Client: The target is a bacterial multi-ubiquitin domain-containing protein: MTSRDADKGFDIIVNGTNHSVPNDEVSFDQVVDIAYPSGGRGPLITYTVDFYNGAGRPPEGKLTKDQKAKIKDGTVFNVTRTDRS

The starting minibinder is: SPKSKFEMYPKKDAKKVIKKIKNPLLRAGIKILLAGPKEDLAITDKDGDRIKINKNGNLIFIAANPKKYKKIIVQNTKMSSGKEYLIIIIIFPD

In silico complex, binder last:
């Protein structure tokens, strides 16, 4: 790992794409918006967020709607969108 | 959450990692991923094993008969430093 553009954040990987985020934790909604910026919200839309190599304990799991995940460079999120409309 | 294993390799080590992978669909999929796919693609083989690969460097492998592993996520990514990595996440059966 080399230095990031240091004053600008942490490198995370969301669905295979690198993103720089400013804080050492991310919310469910932040990650969903990174993965699906036009994906929307609604009663027939479900997002599942899995994370790996996080900075917290446990370092992996599901990120639920009202939670934040502690992150480090290389934390991975896999976001699935299901639309039942 | 199911138990998983996280592995991260510099891209220069990817050939050694690929040689350890026994499943031919997964091995071929990782080669496509590393070559930089121009299109999203999905392949199901005769055994029912599936891969999905997107242009952003994400591969999902789903085993039809999940004895050793249920799902494998493979990501080819470049960090802000410019260094490239192969990330492998193995998701075990319940």

Consultant: Every structure and binding outcome here is computed, not measured.

Client: Is complex formation favoured or disfavoured by p.Gln75Ala in the binder?

Consultant: Disfavoured, in the prediction. Gln75, on the binder's fifth strand, rests against target Gly16, whereas alanine only grazes Gly16 and Ile13. Binder Ile87 also loses target Val76. Glycine leaves the target's backbone exposed, and alanine is probably too short to cover it.

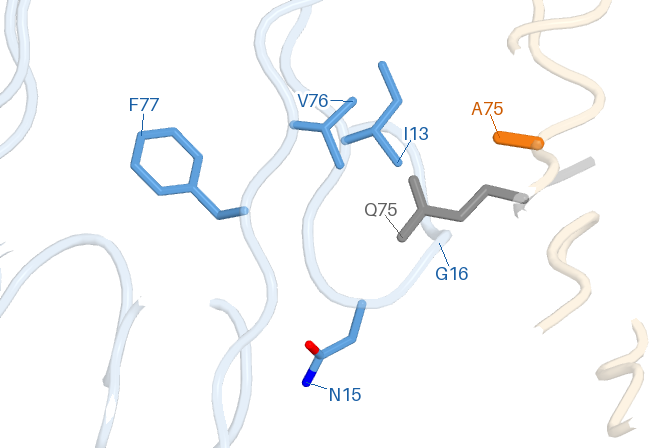
The p.Gln75Ala site near target Ile13, Gly16 and Val76, with the old side chain gray, the new one orange and target residues blue. Here and below, any dashes link polar atoms that lie close in one sampled model; the discussion ignores those that don't recur across predictions.

Client: How would you sort p.Asn56Asp+p.Ser81Asp: stronger binder, weaker binder or no change?

Consultant: Predicted weaker binder. Both are loop positions: 56 skims target Asn15, Gly16 and Thr17 before and after, and 81 makes no lasting contact. Elsewhere, binder Phe6 loses target Val76 and binder Met79 loses target Asp11. Extra negative charge may suit this partly acidic surface poorly.

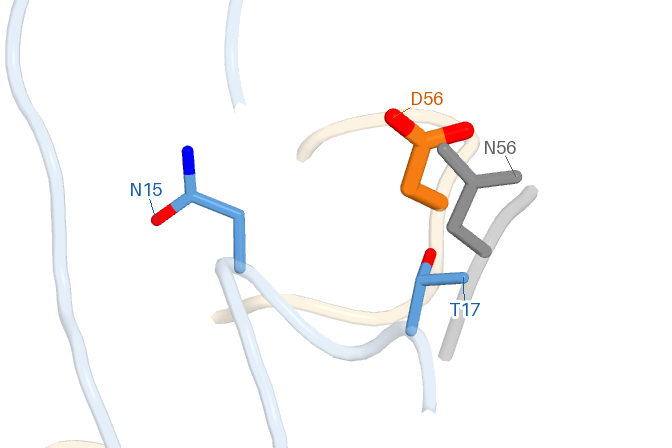
The p.Asn56Asp site beside target Asn15 and Thr17.

Client: Does p.Lys3Glu+p.Lys71Arg reduce the binder's hold?

Consultant: No, the predicted hold is about the same. The binder's lysines only brush target Glu60 and Asn78, respectively, and their replacements make no steady contact. Binder Ser4 loses its hydrogen bonding to target Glu60, while binder Gln75 gains a bond to target Asn78. The starting design stays.

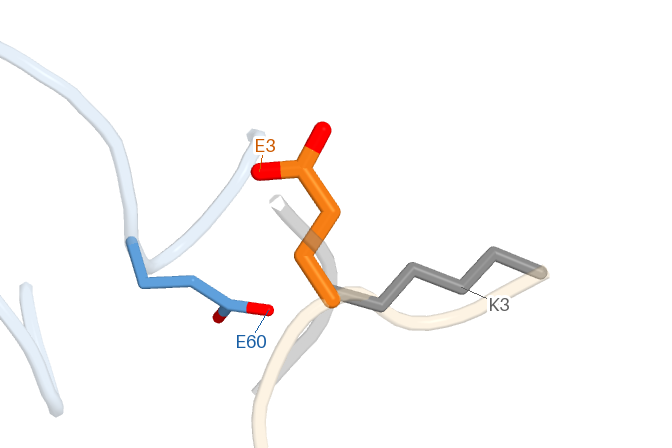
The p.Lys3Glu site with target Glu60.

Client: If the best design so far acquires p.Gly57Ser+p.Ser80Asp, which way does binding move?

Consultant: Sharply downward, by prediction, with no reliable docking. Gly57, on the binder's fourth strand, lies lightly against target Gly16, and Ser80, in a binder loop, hydrogen-bonds to target Asp11. Serine might crowd the first site or aspartate repel the second; this step cannot separate them.

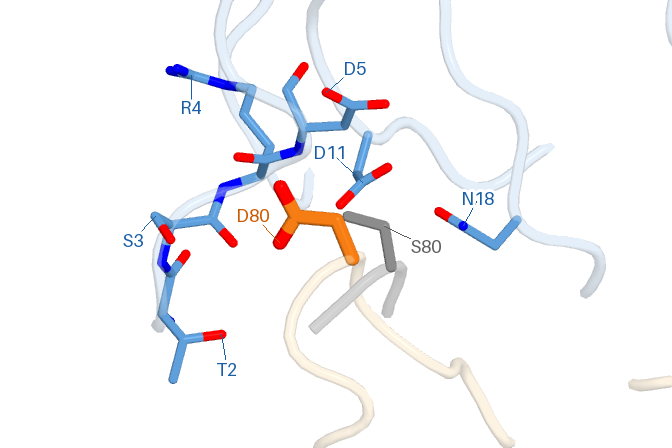
The p.Ser80Asp site, overlaid on the earlier design's pose, with target Arg4, Asp11 and Asn18.

Client: Should p.Asn58Tyr+p.Lys71Asn go into affinity maturation?

Consultant: No, it is predicted to undermine binding. On the binder's fourth strand, Asn58 sits against target Asn15; tyrosine adds Gly16 and a hydrogen bond to Asn78. However, position 71 loses its faint touch on target Asn78, and binder Ser4 lets go of target Glu60. That happened harmlessly before, so the contacts leave the decline unexplained.

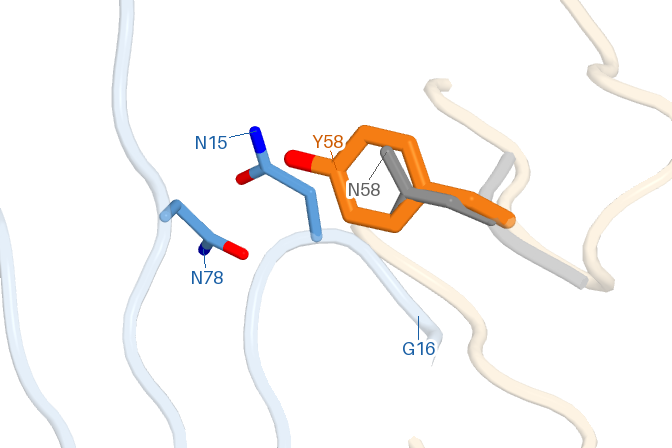
The p.Asn58Tyr site with target Asn15, Gly16 and Asn78.

Client: Does p.Ser80Asp alone favour or disfavour the complex?

Consultant: Neither; predicted formation is essentially unaffected. Aspartate gives up serine's hydrogen bonding to target Asp11 and sits near that like charge, but bonds to target Asn18, perhaps in compensation. It is not kept. The earlier collapse therefore points to p.Gly57Ser or the combination.

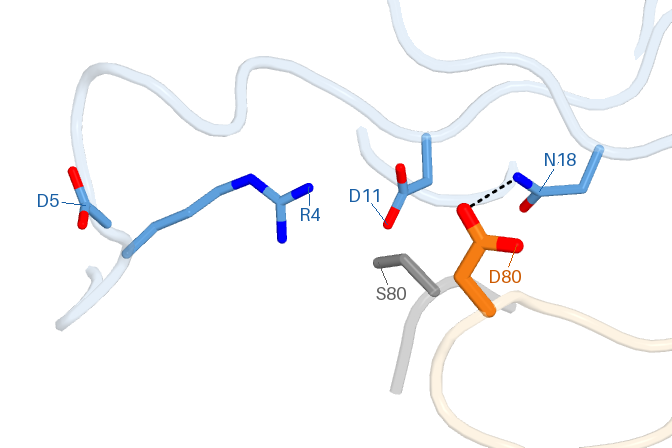
The p.Ser80Asp site with target Arg4, Asp5, Asp11 and Asn18.

Client: Which bin takes p.Ile73Val+p.Thr77Phe: stronger, weaker or unchanged?

Consultant: Weaker, as modelled. Both lie on the binder's fifth strand. Valine loses isoleucine's contact with target Tyr52. Phenylalanine keeps threonine's partner, target Ile13, and adds Asp11, Asp73 and Gly74, but binder Met79 loses target Asp11 and Ile13. Either the shortening at 73 or the ring displacing its neighbour could be responsible.

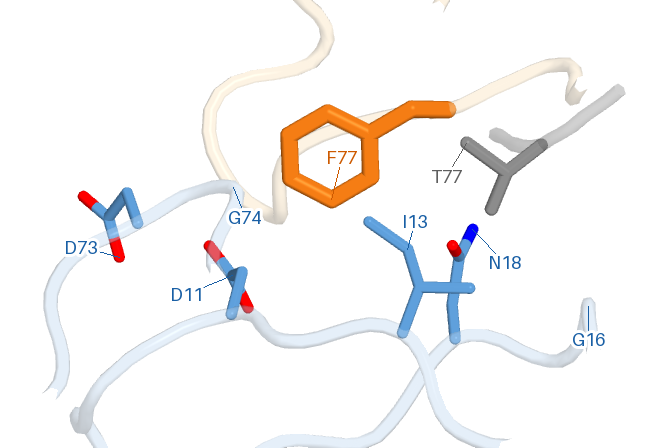
The p.Thr77Phe site with target Asp11, Ile13, Asp73 and Gly74.

Client: Does p.Ile91Lys loosen the hold?

Consultant: No, the predicted hold becomes firmer. Ile91, on the binder's sixth strand, hardly reaches target Tyr52. Lysine hydrogen-bonds to it and forms a salt bridge with target Asp50. A long, positive side chain beside that carboxylate apparently outweighs binder Ile87 and Ile89 slipping off target Val76. This becomes the best design so far.

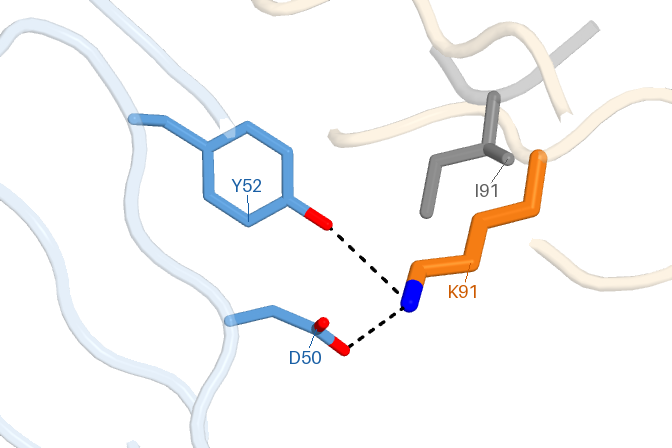
The p.Ile91Lys site with target Asp50 and Tyr52.

Client: Suppose that design acquires p.Met79Arg. Where does binding go?

Consultant: Steeply down, the prediction says, and no trustworthy complex emerges. Met79, on the binder's fifth strand, lies against target Asp11, Ile13 and Asp73. Despite those acids, arginine's bulky charged tip may be a poor replacement for methionine's nonpolar cover over Ile13.

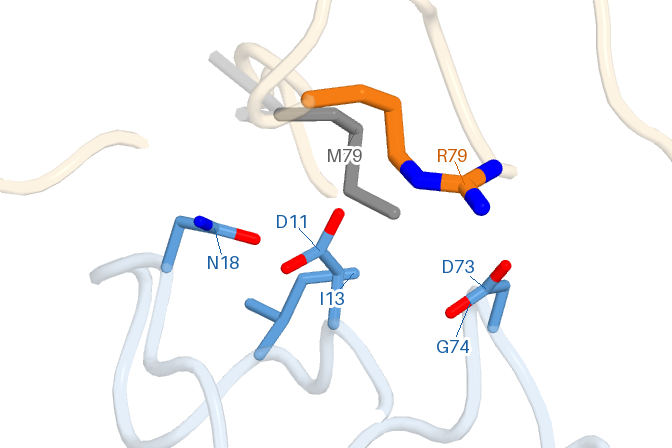
The p.Met79Arg site with target Asp11, Ile13 and Asp73.

Client: Does p.Val17Ile+p.Thr77Ser belong in a maturation round?

Consultant: Optional; predicted binding is about level, and neither is kept. Position 17, in the binder's first helix, stays clear of the target. At 77, serine, like threonine, contacts target Ile13 and hydrogen-bonds to the backbone of target Gly16, so the methyl group looks dispensable.

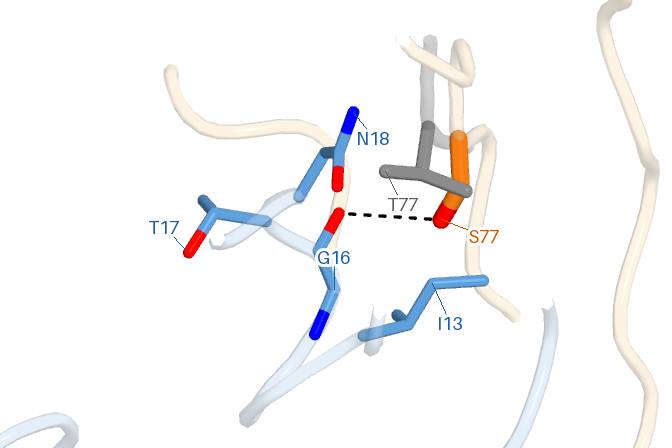
The p.Thr77Ser site with target Ile13 and Gly16.

Client: Is the complex favoured or disfavoured by p.Phe6Tyr+p.Ile73Leu?

Consultant: Strongly disfavoured in the prediction, which finds no dependable arrangement. Phe6, on the binder's first strand, nestles among target Tyr52, Asn53 and Val76, while binder Ile73 now just skims target Asn78. An added hydroxyl may not fit, or leucine may support the strand less well.

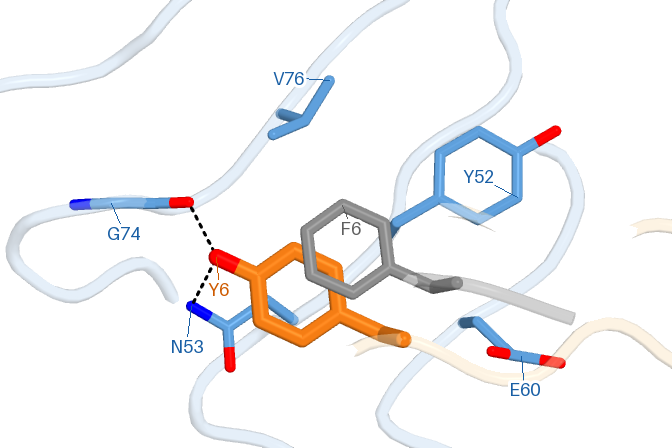
The p.Phe6Tyr site with target Tyr52, Asn53 and Val76.

Client: Is p.Met79Leu+p.Lys91Tyr stronger, weaker or no different?

Consultant: A weaker binder, computationally. Leucine keeps target Asp11 and Ile13 but loses Asp73. Tyrosine trades lysine's links to target Asp50 and Tyr52 for a hydrogen bond to target Asn78, which binder Gln75 loses. The missing salt bridge is a plausible cause, though leucine may contribute.

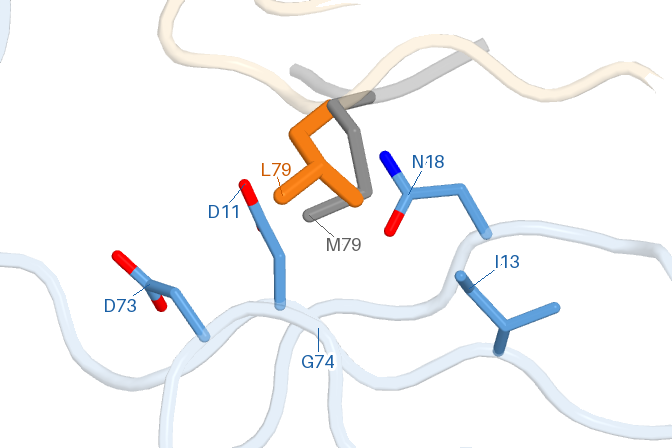
The p.Met79Leu site with target Asp11, Ile13 and Asp73.

Client: Does p.Phe6Met+p.Thr77Asn reduce the hold?

Consultant: Yes, the predicted hold falls greatly, leaving no credible binding position. Methionine lacks the flat ring set against target Tyr52, Asn53 and Val76, and asparagine replaces the hydroxyl beside target Gly16 with a larger amide. Either could spoil the fit.

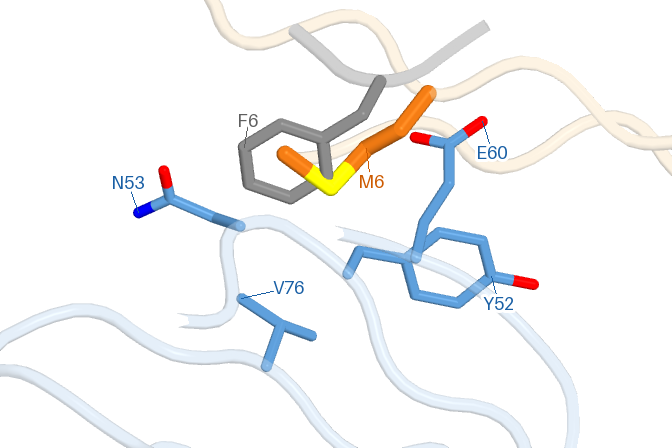
The p.Phe6Met site with target Tyr52, Asn53 and Val76.

Client: With p.Ser4Trp+p.Gln75Ile added, which way would binding move?

Consultant: Far downward, as computed, and the docking becomes uncertain. Ser4, on the binder's first strand, only grazes target Tyr52 and Glu60, but tryptophan may need too much room there. Isoleucine cannot reproduce Gln75's hydrogen bond to target Asn78. Their separate effects are unknown.

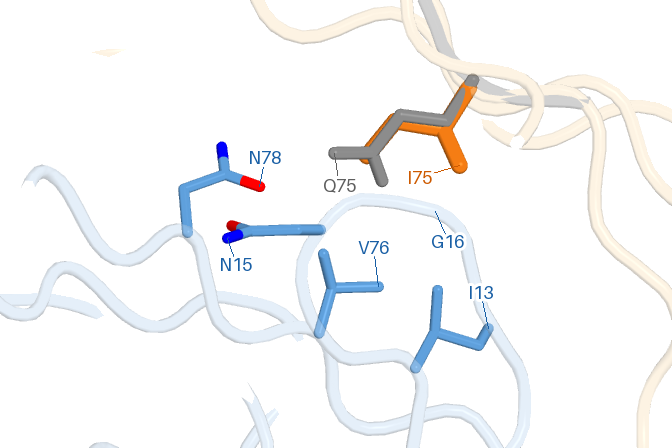
The p.Gln75Ile site, overlaid on the earlier design's pose, with target Gly16, Val76 and Asn78.

Client: Should p.Gln75Tyr+p.Thr77Ser go into affinity maturation?

Consultant: Yes, it is predicted to boost binding greatly. Tyrosine keeps glutamine's contact with target Gly16 and hydrogen bond to Asn78, while spreading onto Asn15 and Val76. Ser77 preserves threonine's contacts. Binder Asn58 gains a bond to the backbone of target Asn15, and binder Ile87 regains target Val76. Since p.Thr77Ser looked neutral alongside p.Val17Ile, the ring is the likelier driver, though it is not tested alone. Both join Lys91 in the best design so far.

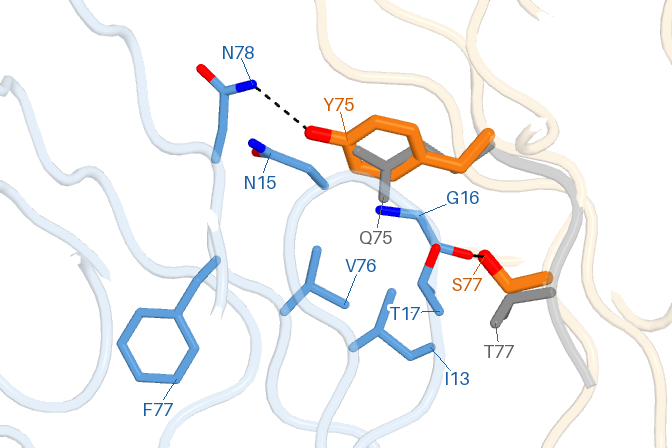
The p.Gln75Tyr+p.Thr77Ser sites with target Ile13, Asn15, Gly16, Val76 and Asn78.

Client: Does p.Asn56Asp+p.Ile89Glu favour or disfavour complex formation?

Consultant: It is heavily disfavoured in the modelling, with no convincing placement. Binder Asn56 only brushes target Thr17, while Ile89, on the binder's sixth strand, leans on target Tyr52. Glutamate would put negative charge on that ring, near target Asp50. Still, p.Asn56Asp appears in an earlier setback too, so it may share responsibility.

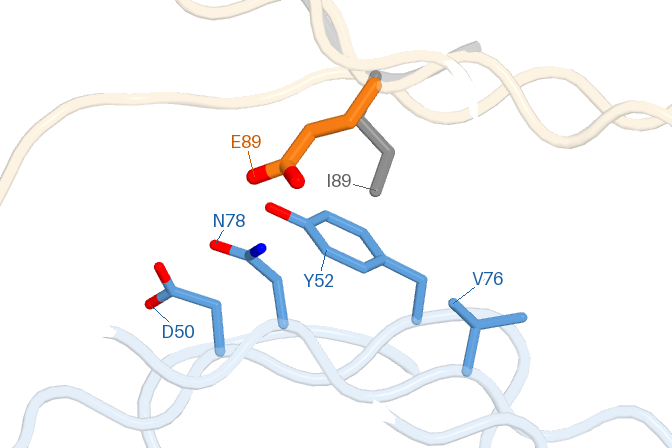
The p.Ile89Glu site, overlaid on the earlier design's pose, with target Asp50, Tyr52 and Val76.

Client: Where does p.Ser77Gly fall: stronger, weaker or no change?

Consultant: Predicted weaker binder. Glycine loses serine's contact with target Ile13 and hydrogen bond to the Gly16 backbone. Binder Tyr85 takes over both, but binder Ile87 loses target Val76. The small hydroxyl side chain seems to anchor the strand better, and glycine may also make it floppier.

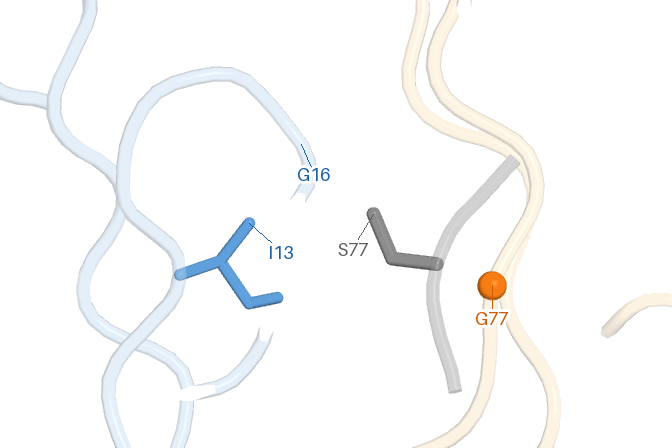
The p.Ser77Gly site with target Ile13 and Gly16.

Client: Which design is best overall?

Consultant: The one carrying p.Gln75Tyr+p.Thr77Ser+p.Ile91Lys, with a confidently modelled interface and far better predicted binding than the start: SPKSKFEMYPKKDAKKVIKKIKNPLLRAGIKILLAGPKEDLAITDKDGDRIKINKNGNLIFIAANPKKYKKIIVYNSKMSSGKEYLIIIIKFPD

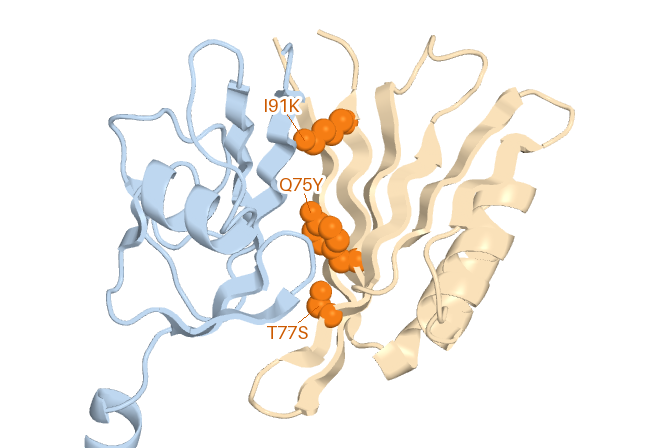
The whole final complex, target pale blue and binder pale orange, with side chains that differ from the start as orange spheres.

Client: What does this target want from a binder?

Consultant: The predictions favour nonpolar cover over the target's strands, edged with polar contacts. Binder Phe6, Met79, Ile87 and Ile89 together cover target Ile13, Tyr52 and Val76. Position 75 suits tyrosine, lying across target Asn15, Gly16 and Val76 and bonding to Asn78. Position 77 suits a small hydroxyl side chain for the target's Gly16 backbone, and 91 suits lysine for target Asp50. Binder Ser4, Asn58 and Ser80 add hydrogen bonds to target Tyr52, Asn15 and Asp11, respectively.

They argue against alanine at 75, glycine at 77 and arginine at 79. Less certainly, because the evidence comes from paired substitutions, they discourage replacing binder Phe6 or Gly57, adding bulk at 4 or 77, and placing acids at 56 or 89.